Scientist: The target is a BadM/Rrf2 family transcriptional regulator from Pseudomonadota: MQLSRFTDYTLRVLFYVATNDKRLVTLSEIAKCYDISVEHLRKVVHALSKAGHLATFRGKNGGIKLAKHPSEINIGEVIAEAEGRQPLINCGQQMCRLTGFCTLQSVLGEAQTAFMRVLDQYTLADMLESTDMRESLINDQAL

The starting antibody Fv, numbered sequentially along its heavy (H:) and light (L:) chains, is: VH: QVQLVQSGAEVKKPGASVKVSCKAFGYNFIWYPIHWVRQAPGQGLEWVGWIQPGNGKTNYAQKFQGRVTMTRDTSISTAYMELSRLRSDDTAVYYCARRGTISSALAIWGQGTMVTVSS VL: DIQMTQSPSSVSASVGDRVTIACRASESDSVFLNWYQQRPGKAPQLLIYAASELASGVPSRFSGSGSGTDFTLTINSLQPEDFATYYCQQSSDKRRTFGGGTKLEIK

Predicted starting complex, target first:
């Protein structure tokens, strides 16, 4: 089971921007860091800005920074926004005609809830406590 | 509809403690820190601290370190602020507040709880 | 912690006047500056976030500006409902701080 590519990029962008918090960062440097197309990242940055997690600034000295302190960005919130809140299985659209199928939907619903309950316990600040991750993402070139 | 509802007014003697509650409605309580702000009569706003409901982590203003304790009960979407060793200058309205969806600014406020400390 | 110095502490003005209130941060690093209005006996209400963005439902006669350490709230063409106390607040640090407030009174 994997998070979507969009969610993966969402998290990578947040970690990069939060780690390089002393300056504005550019789409180009994030794209270079992760070897991801600027066009994919533009969509991610737009969604994060709309959700109020990033602030963007236009112009020569423009760029991207966090719009909230990392301790105010809940990881469960970010993942729910990026993945949507769709069930793991959609029994109602497939005409459940077998007795065991409704039980499966209920069990998978519980699993999905437990997954989200774990993520809801963490903020972006908690994730940034990893020294190894911070060192891999720090980019002083643009300072 | 998003709202924060606080417990009622309290009268305490110096040296006692007070515990104010803030019940959240209409949103995912776990995703939003609860901030506490107080205002003494005729005075300005003073930030007391915040609590992260998901993990219980707190951050307090220096002035309140050692006297304030913030807790929460996620099963009833309620945050608490307890202030100990009360003094007459702790007489104030105590507000809980939450950030807006798109900023760190405090967009949602409780109605306030008057705490009076007198002998 | 980032300290917020607000001036003036009070202003007397008439309906229709233009009023400017100043707020200065002790540090320039990543200040997200917010403005609140508080009427007597009421909880504060958010007016402006991120220095210049109007909160939902706030009239266009309110505007915010500034960056770095110096910020202003401007009220154009004062209305009777604007006589209240105004607070700036930084939300950039994990510990928030408010300015001392500016009471706007009828002249």
């Amino acid at each position: 089971m994997q998070l979507s590519r969009f969610t993966d990029y969402t998290l990578r962008v947040l970690f990069y921007v939060a780690t390089n918090d002393k300056r504005l960062v550019t789409l180009s440097e994030i794209a270079k860091c992760y070897d991801i197309s600027v066009e994919h990242l533009r969509k991610v940055v737009h969604a994060l800005s709309k959700a109020g997690h990033l602030a963007t600034f236009r112009g020569k000295n423009g760029g991207i920074k966090l719009a909230k302190h990392p301790s105010e960005i809940n990881i469960g919130e970010v993942i729910a926004e990026a993945e949507g809140r769709q069930p793991l299985i959609n029994c109602g659209q497939q005409m459940c005609r077998l007795t065991g199928f409704c039980t499966l939907q209920s069990v998978l619903g519980e699993a999905q809830t437990a997954f989200m309950r774990v993520l809801d316990q963490y903020t972006l600040a908690d994730m940034l406590e990893s020294t190894d991750m911070r060192e891999s993402l720090i980019n002083d070139q643009a300072l | 509809q998003v709202q924060l509802v606080q417990s009622g007014a309290e009268v305490k003697k110096p040296g006692a403690s007070v515990k104010v509650s803030c019940k959240a409605f209409g949103y995912n309580f776990i995703w939003y820190p609860i901030h506490w702000v107080r205002q003494a009569p005729g005075q300005g706003l003073e930030w007391v601290g915040w609590i992260q409901p998901g993990n219980g982590k707190t951050n307090y203003a220096q002035k309140f370190q050692g006297r304030v304790t913030m807790t929460r009960d996620t099963s009833i979407s309620t945050a608490y602020m307890e202030l100990s060793r009360l003094r007459s200058d702790d007489t104030a309205v105590y507000y809980c507040a939450r950030r807006g969806t798109i900023s760190s600014a405090l967009a949602i406020w409780g109605q306030g709880t008057m705490v009076t400390v007198s002998s | 912690d980032i300290q917020m110095t607000q001036s003036p502490s009070s202003v007397s003005a008439s309906v229709g006047d233009r009023v400017t209130i100043a707020c200065r941060a002790s540090e320039s690093d990543s200040v997200f500056l917010n403005w609140y209005q508080q009427r007597p006996g009421k909880a504060p209400q958010l007016l402006i976030y991120a220095a210049s963005e109007l909160a939902s439902g706030v009239p266009s006669r309110f505007s915010g500006s500034g960056s770095g350490t110096d910020f202003t709230l401007t009220i154009n063409s004062l209305q009777p409902e604007d006589f209240a106390t105004y607070y700036c607040q930084q939300s950039s640090d994990k510990r928030r701080t408010f300015g001392g407030g500016t009471k706007l009174e009828i002249k």

Colleague: All structures and binding effects here are computed estimates, untested by experiment.

Scientist: True or false: H:W31Y would boost affinity.

Colleague: False; predicted affinity goes down. This CDR-H1 tryptophan lies against the target's N74, G76, E77 and A80 and hydrogen-bonds to D120. Tyrosine cannot be placed reliably; perhaps its smaller ring covers that patch poorly. The starting design remains our template.

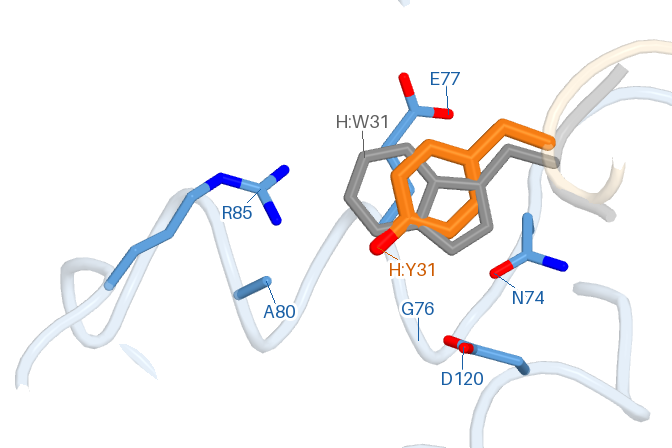
H:W31Y is shown with the old side chain gray, the new one orange and target residues, including N74, E77 and D120, blue. These views use one predicted model apiece and draw its polar contacts as dashes; some don't hold up in repeat predictions, and the text doesn't count them.

Scientist: What's the verdict on H:I30L?

Colleague: Favourable: predicted binding improves greatly, making this the template. Leucine keeps isoleucine's contact with target D120 and adds a backbone hydrogen bond to N74. H:N28 now bonds to target D120 and H:I102 meets A51, although H:N55, H:T101 and H:S104 each lose a hydrogen bond. Moving the side chain's branch away from the backbone may let the loop settle better.

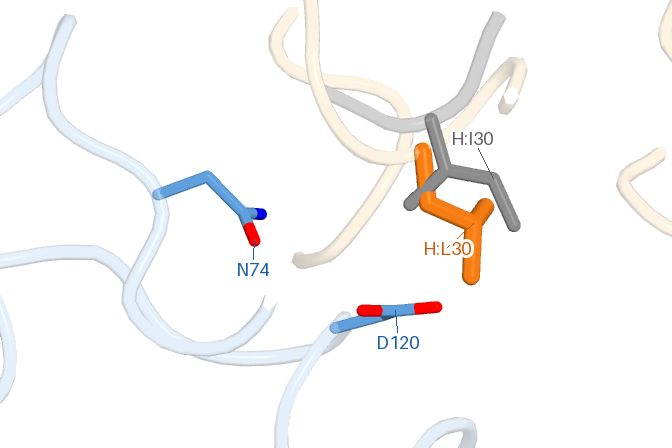
H:I30L is shown beside target N74 and D120.

Scientist: In which direction does H:L30T + L:D93E push binding?

Colleague: Downward, in the prediction. Threonine keeps the backbone bond to target N74 but trades packing against D120 for a hydrogen bond, while H:S104 regains its bond to E72. Either acid at L:93 only grazes target H69. Leucine's packing may be missed, but this round cannot separate the replacements.

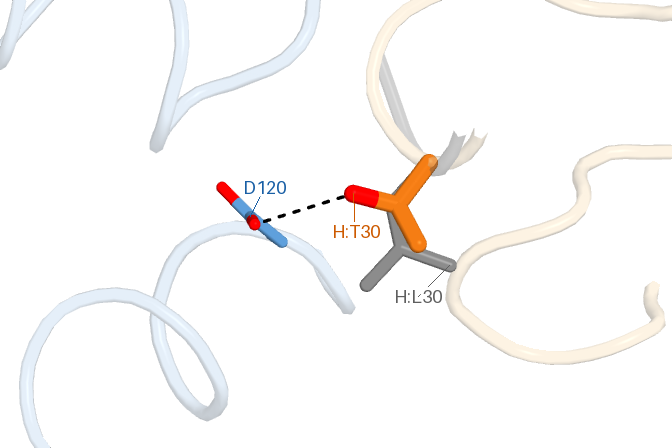
H:L30T is shown beside target D120.

Scientist: True or false: L:F32I would raise affinity.

Colleague: False; modelled affinity falls sharply. The CDR-L1 phenylalanine rests against target K65 and A67, whereas isoleucine just brushes A67. It probably lacks the ring's reach and flat face.

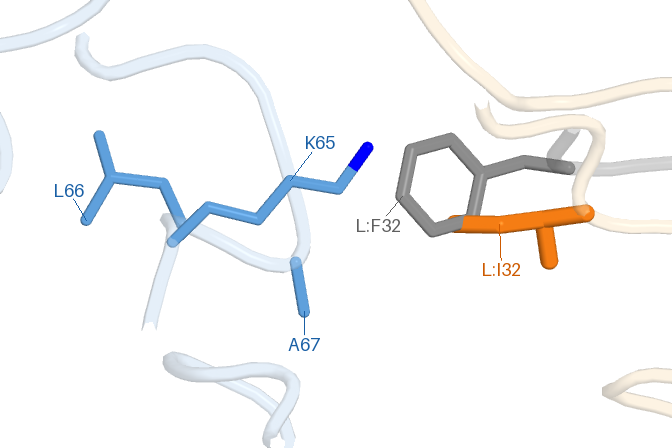
L:F32I is shown with target K65, L66 and A67.

Scientist: What's the verdict on H:G54K?

Colleague: Unfavourable, with far weaker predicted binding. This CDR-H2 glycine skims target D120 and Q121, and the lysine variant has no dependable placement. The loop may need glycine's smallness or backbone flexibility.

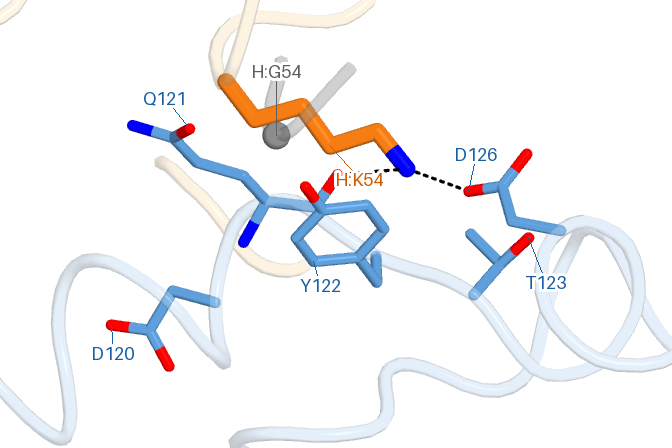
H:G54K is shown near target D120, Q121 and D126.

Scientist: Which way does H:W31Y + L:F32E push binding?

Colleague: Steeply downward, by prediction. The replacements remove tryptophan from the target patch around G76 and phenylalanine from K65 and A67. Losing both rings' packing is a plausible cause, but the new arrangement is uncertain.

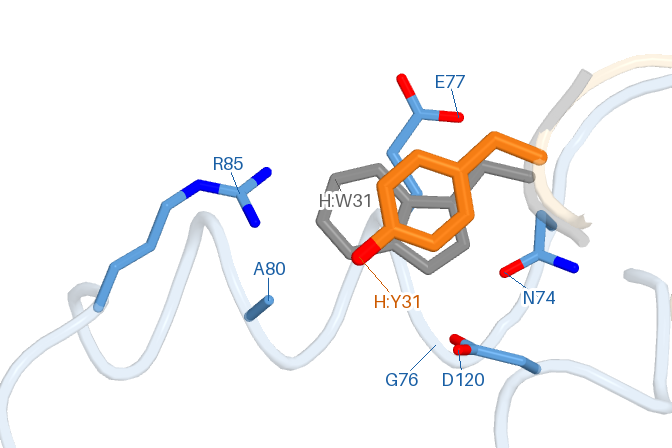
H:W31Y is shown with target N74, G76, E77 and D120.

Scientist: True or false: H:W31L would boost affinity.

Colleague: False; computed affinity drops a long way. Leucine's position is unresolved, but it can supply neither tryptophan's broad ring nor its side-chain hydrogen bond to target D120. Hydrophobicity alone seems insufficient here.

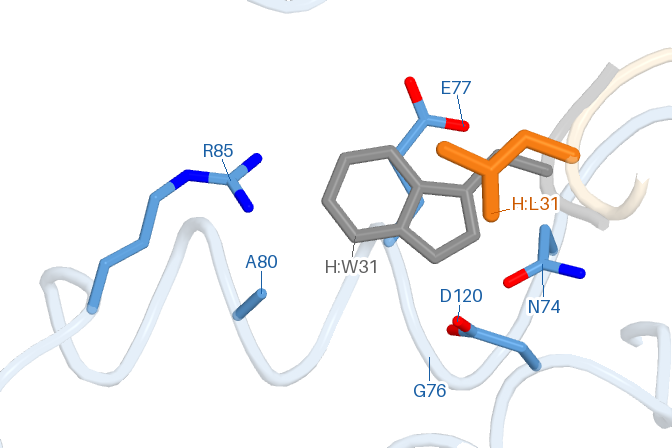
H:W31L is shown with target G76, E77, A80 and D120.

Scientist: And the verdict on L:D93K?

Colleague: Favourable: predicted binding improves, and this becomes the template. The CDR-L3 aspartate grazes target H69, while lysine holds no lasting contact, and H:R99 loses its bond to the backbone of target E72. These contacts don't explain the gain. Reversing the charge may suit a target surface bearing E72 and other acids.

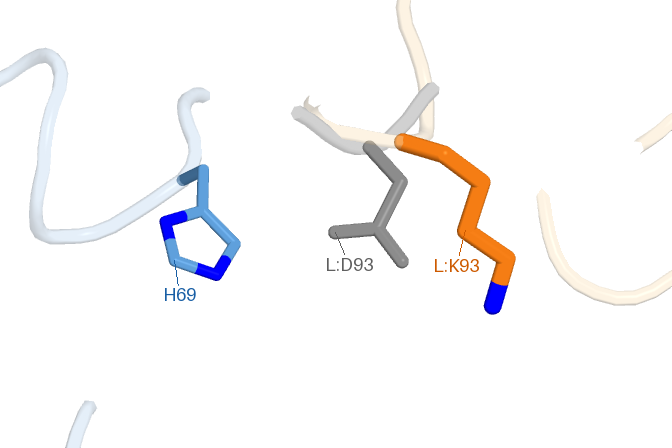
L:D93K is shown near target H69.

Scientist: In which direction does H:Q52N push binding?

Colleague: Nowhere much; predicted binding stays about level, so the template keeps glutamine. Both amides hydrogen-bond from CDR-H2 to the backbone of target S71. The shorter one misses T123, and H:W50 leaves target E72. New contacts from H:W31 to target D120 and from L:S30 to K65 may compensate.

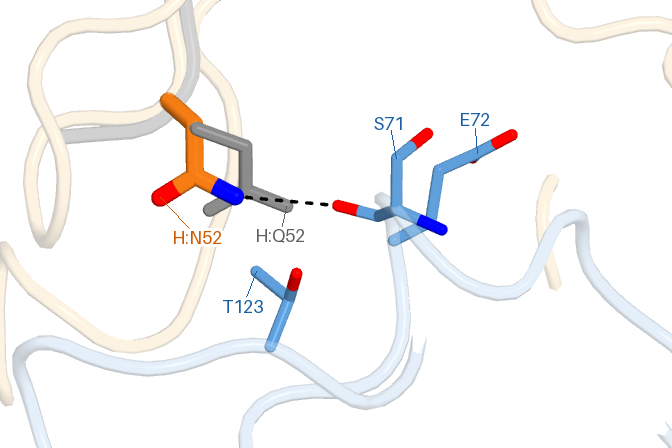
H:Q52N is shown with target S71, E72 and T123.

Scientist: True or false: H:W31Y + L:V31I would improve affinity.

Colleague: False; expected affinity is much lower. Tyrosine lies against target N74, G76, E77 and D120 and bonds to R85, but loses tryptophan's A80 contact and D120 hydrogen bond. In CDR-L1, isoleucine loses valine's contact with target F57, and H:W50 again leaves E72. Both replacements may contribute.

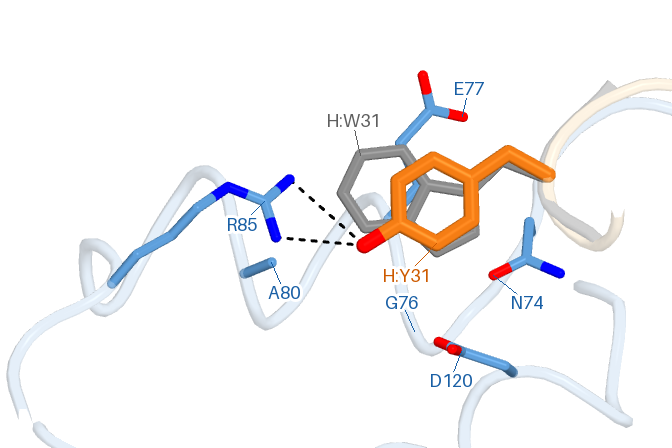
H:W31Y is shown with target A80, R85 and D120.

Scientist: What's the verdict on L:F32V?

Colleague: Unfavourable, with much weaker modelled binding. Phenylalanine in this template touches target A55, K65 and A67; valine makes no consistent contact. H:P33 also comes away from target E72, and H:Q52 from T123. As with isoleucine, a short branched side chain seems unable to fill the ring's place.

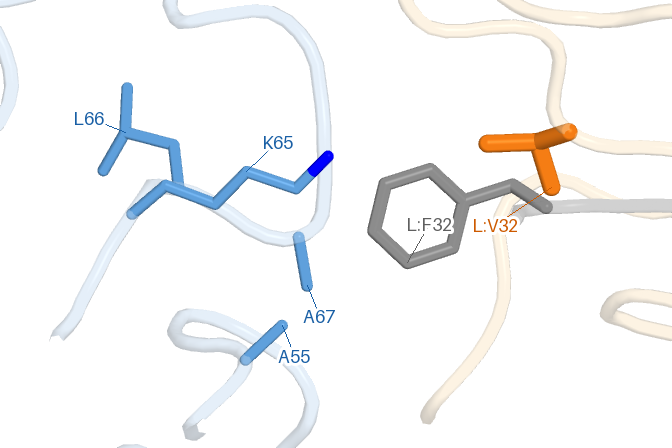
L:F32V is shown with target A55, K65 and A67.

Scientist: Where does H:L30T + L:S52E take binding?

Colleague: Far downward, in the prediction. Threonine keeps leucine's contacts this time and adds a hydrogen bond to target D120, but H:N28 loses its own bond there. H:W50 leaves target E72, while H:N55 gains contacts with Q121. Neither residue at L:52, in CDR-L2, steadily engages the target. Threonine might disturb the bonding around D120, or the added negative charge might be unwelcome; the round doesn't distinguish them.

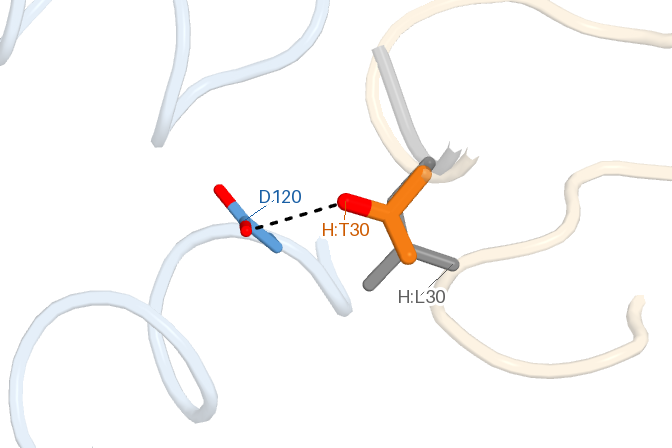
H:L30T is shown next to target D120.

Scientist: True or false: H:S104H would boost affinity.

Colleague: False; predicted affinity falls steeply. This CDR-H3 serine sits just within reach of target A67 and E72. Histidine yields no trustworthy arrangement, so crowding by its ring is only a guess.

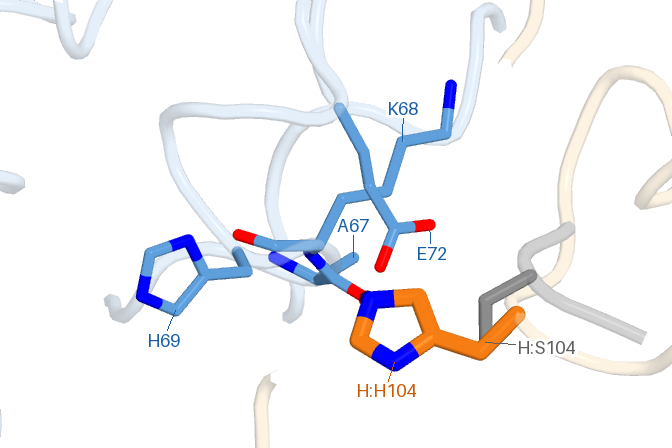
H:S104H is shown with target A67, K68, H69 and E72.

Scientist: What's the verdict on H:Y32H?

Colleague: Unfavourable, with weaker computed binding. Either ring at this CDR-H1 position makes only glancing contact with target E77. The cost may be indirect, since H:R99 loses its packing against target K68, and H:I102 against A51.

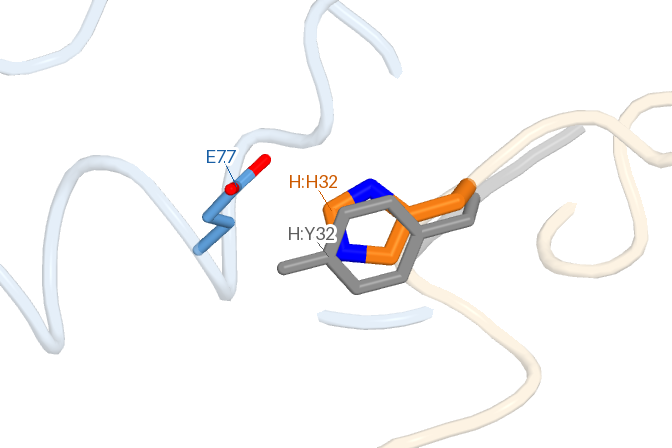
H:Y32H is shown beside target E77.

Scientist: In which direction does H:Y32F push binding?

Colleague: It stays roughly put in the prediction, and the template keeps tyrosine. Phenylalanine brushes target E77 just as tyrosine does. Alongside the histidine result, this suggests that the six-membered ring matters more than the hydroxyl in this template.

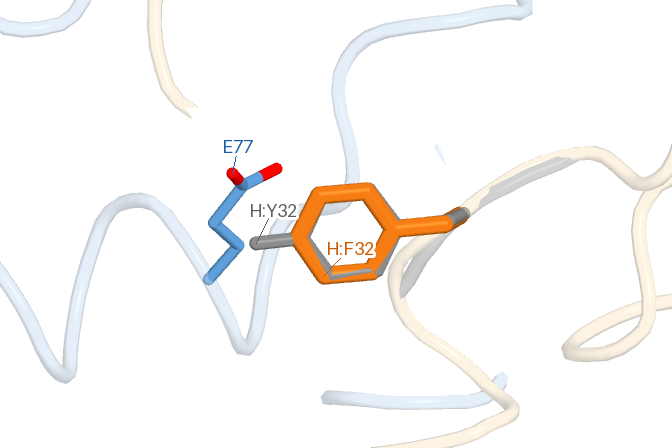
H:Y32F is shown beside target E77.

Scientist: True or false: H:R99H + L:S92Y would raise affinity.

Colleague: True, predicted affinity goes up, and both enter the template. The CDR-H3 arginine forms a salt bridge with target E77 but also presses its positive charge close to K68. Histidine, usually neutral, gives up that bridge and nestles against K68 and E72, plausibly easing repulsion. H:Y32 now hydrogen-bonds to target E77, the H:T101 backbone bonds to K68, and H:W31 gains packing against D120. H:Q52 and H:I102 lose contact with target T123 and A51, respectively. Neither residue at L:92, in CDR-L3, holds a target contact, but neither replacement can be credited alone.

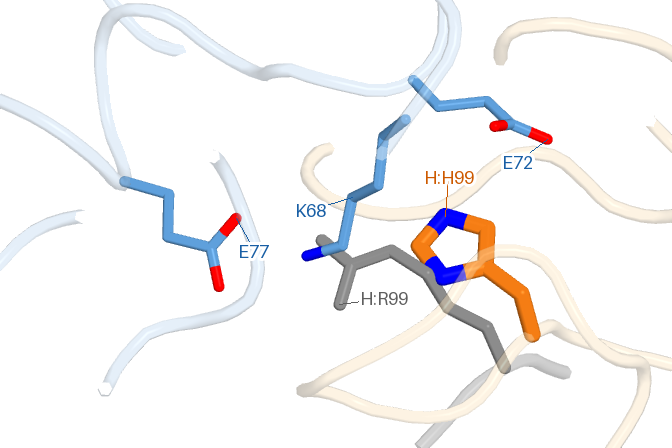
H:R99H is shown with target K68, E72 and E77.

Scientist: Which design ranks best overall?

Colleague: The one carrying H:I30L + H:R99H + L:S92Y + L:D93K. Its interface is confidently modelled, and its predicted binding is far better than the starting design's: VH: QVQLVQSGAEVKKPGASVKVSCKAFGYNFLWYPIHWVRQAPGQGLEWVGWIQPGNGKTNYAQKFQGRVTMTRDTSISTAYMELSRLRSDDTAVYYCARHGTISSALAIWGQGTMVTVSS VL: DIQMTQSPSSVSASVGDRVTIACRASESDSVFLNWYQQRPGKAPQLLIYAASELASGVPSRFSGSGSGTDFTLTINSLQPEDFATYYCQQSYKKRRTFGGGTKLEIK

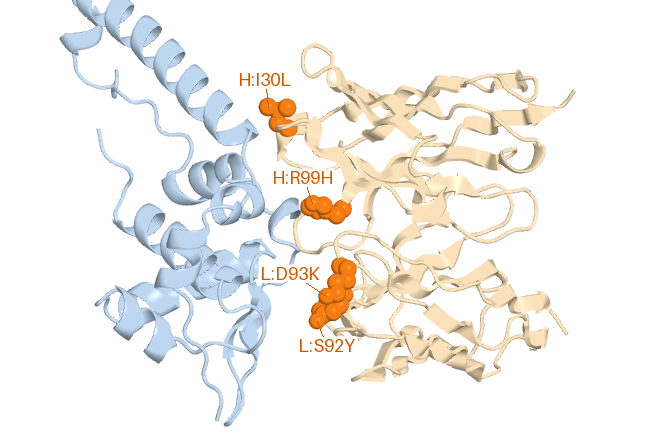
The final complex is shown with the target pale blue, the binder pale orange and side chains that differ from the start as orange spheres.

Scientist: So what does this target want from a binder?

Colleague: The predictions favour two aromatic anchors: tryptophan at H:31, spread over the target helix around G76, E77 and A80 and bonded to D120, and phenylalanine at L:32, against target A67 and K68. They prefer leucine at H:30, and accept tyrosine or phenylalanine at H:32 and either amide at H:52. Histidine at H:99 with tyrosine at L:92 is favoured as a pair, and lysine beats aspartate at L:93.

Modelled salt bridges also join H:K57 to target D126 and E129, L:R96 to E72, and L:D29 to K65, though no round tests them. The predictions argue against shrinking either anchor or adding bulk at H:G54 or H:S104. More tentatively, they discourage threonine at H:30, extra light-chain acids and positive charge beside target K68.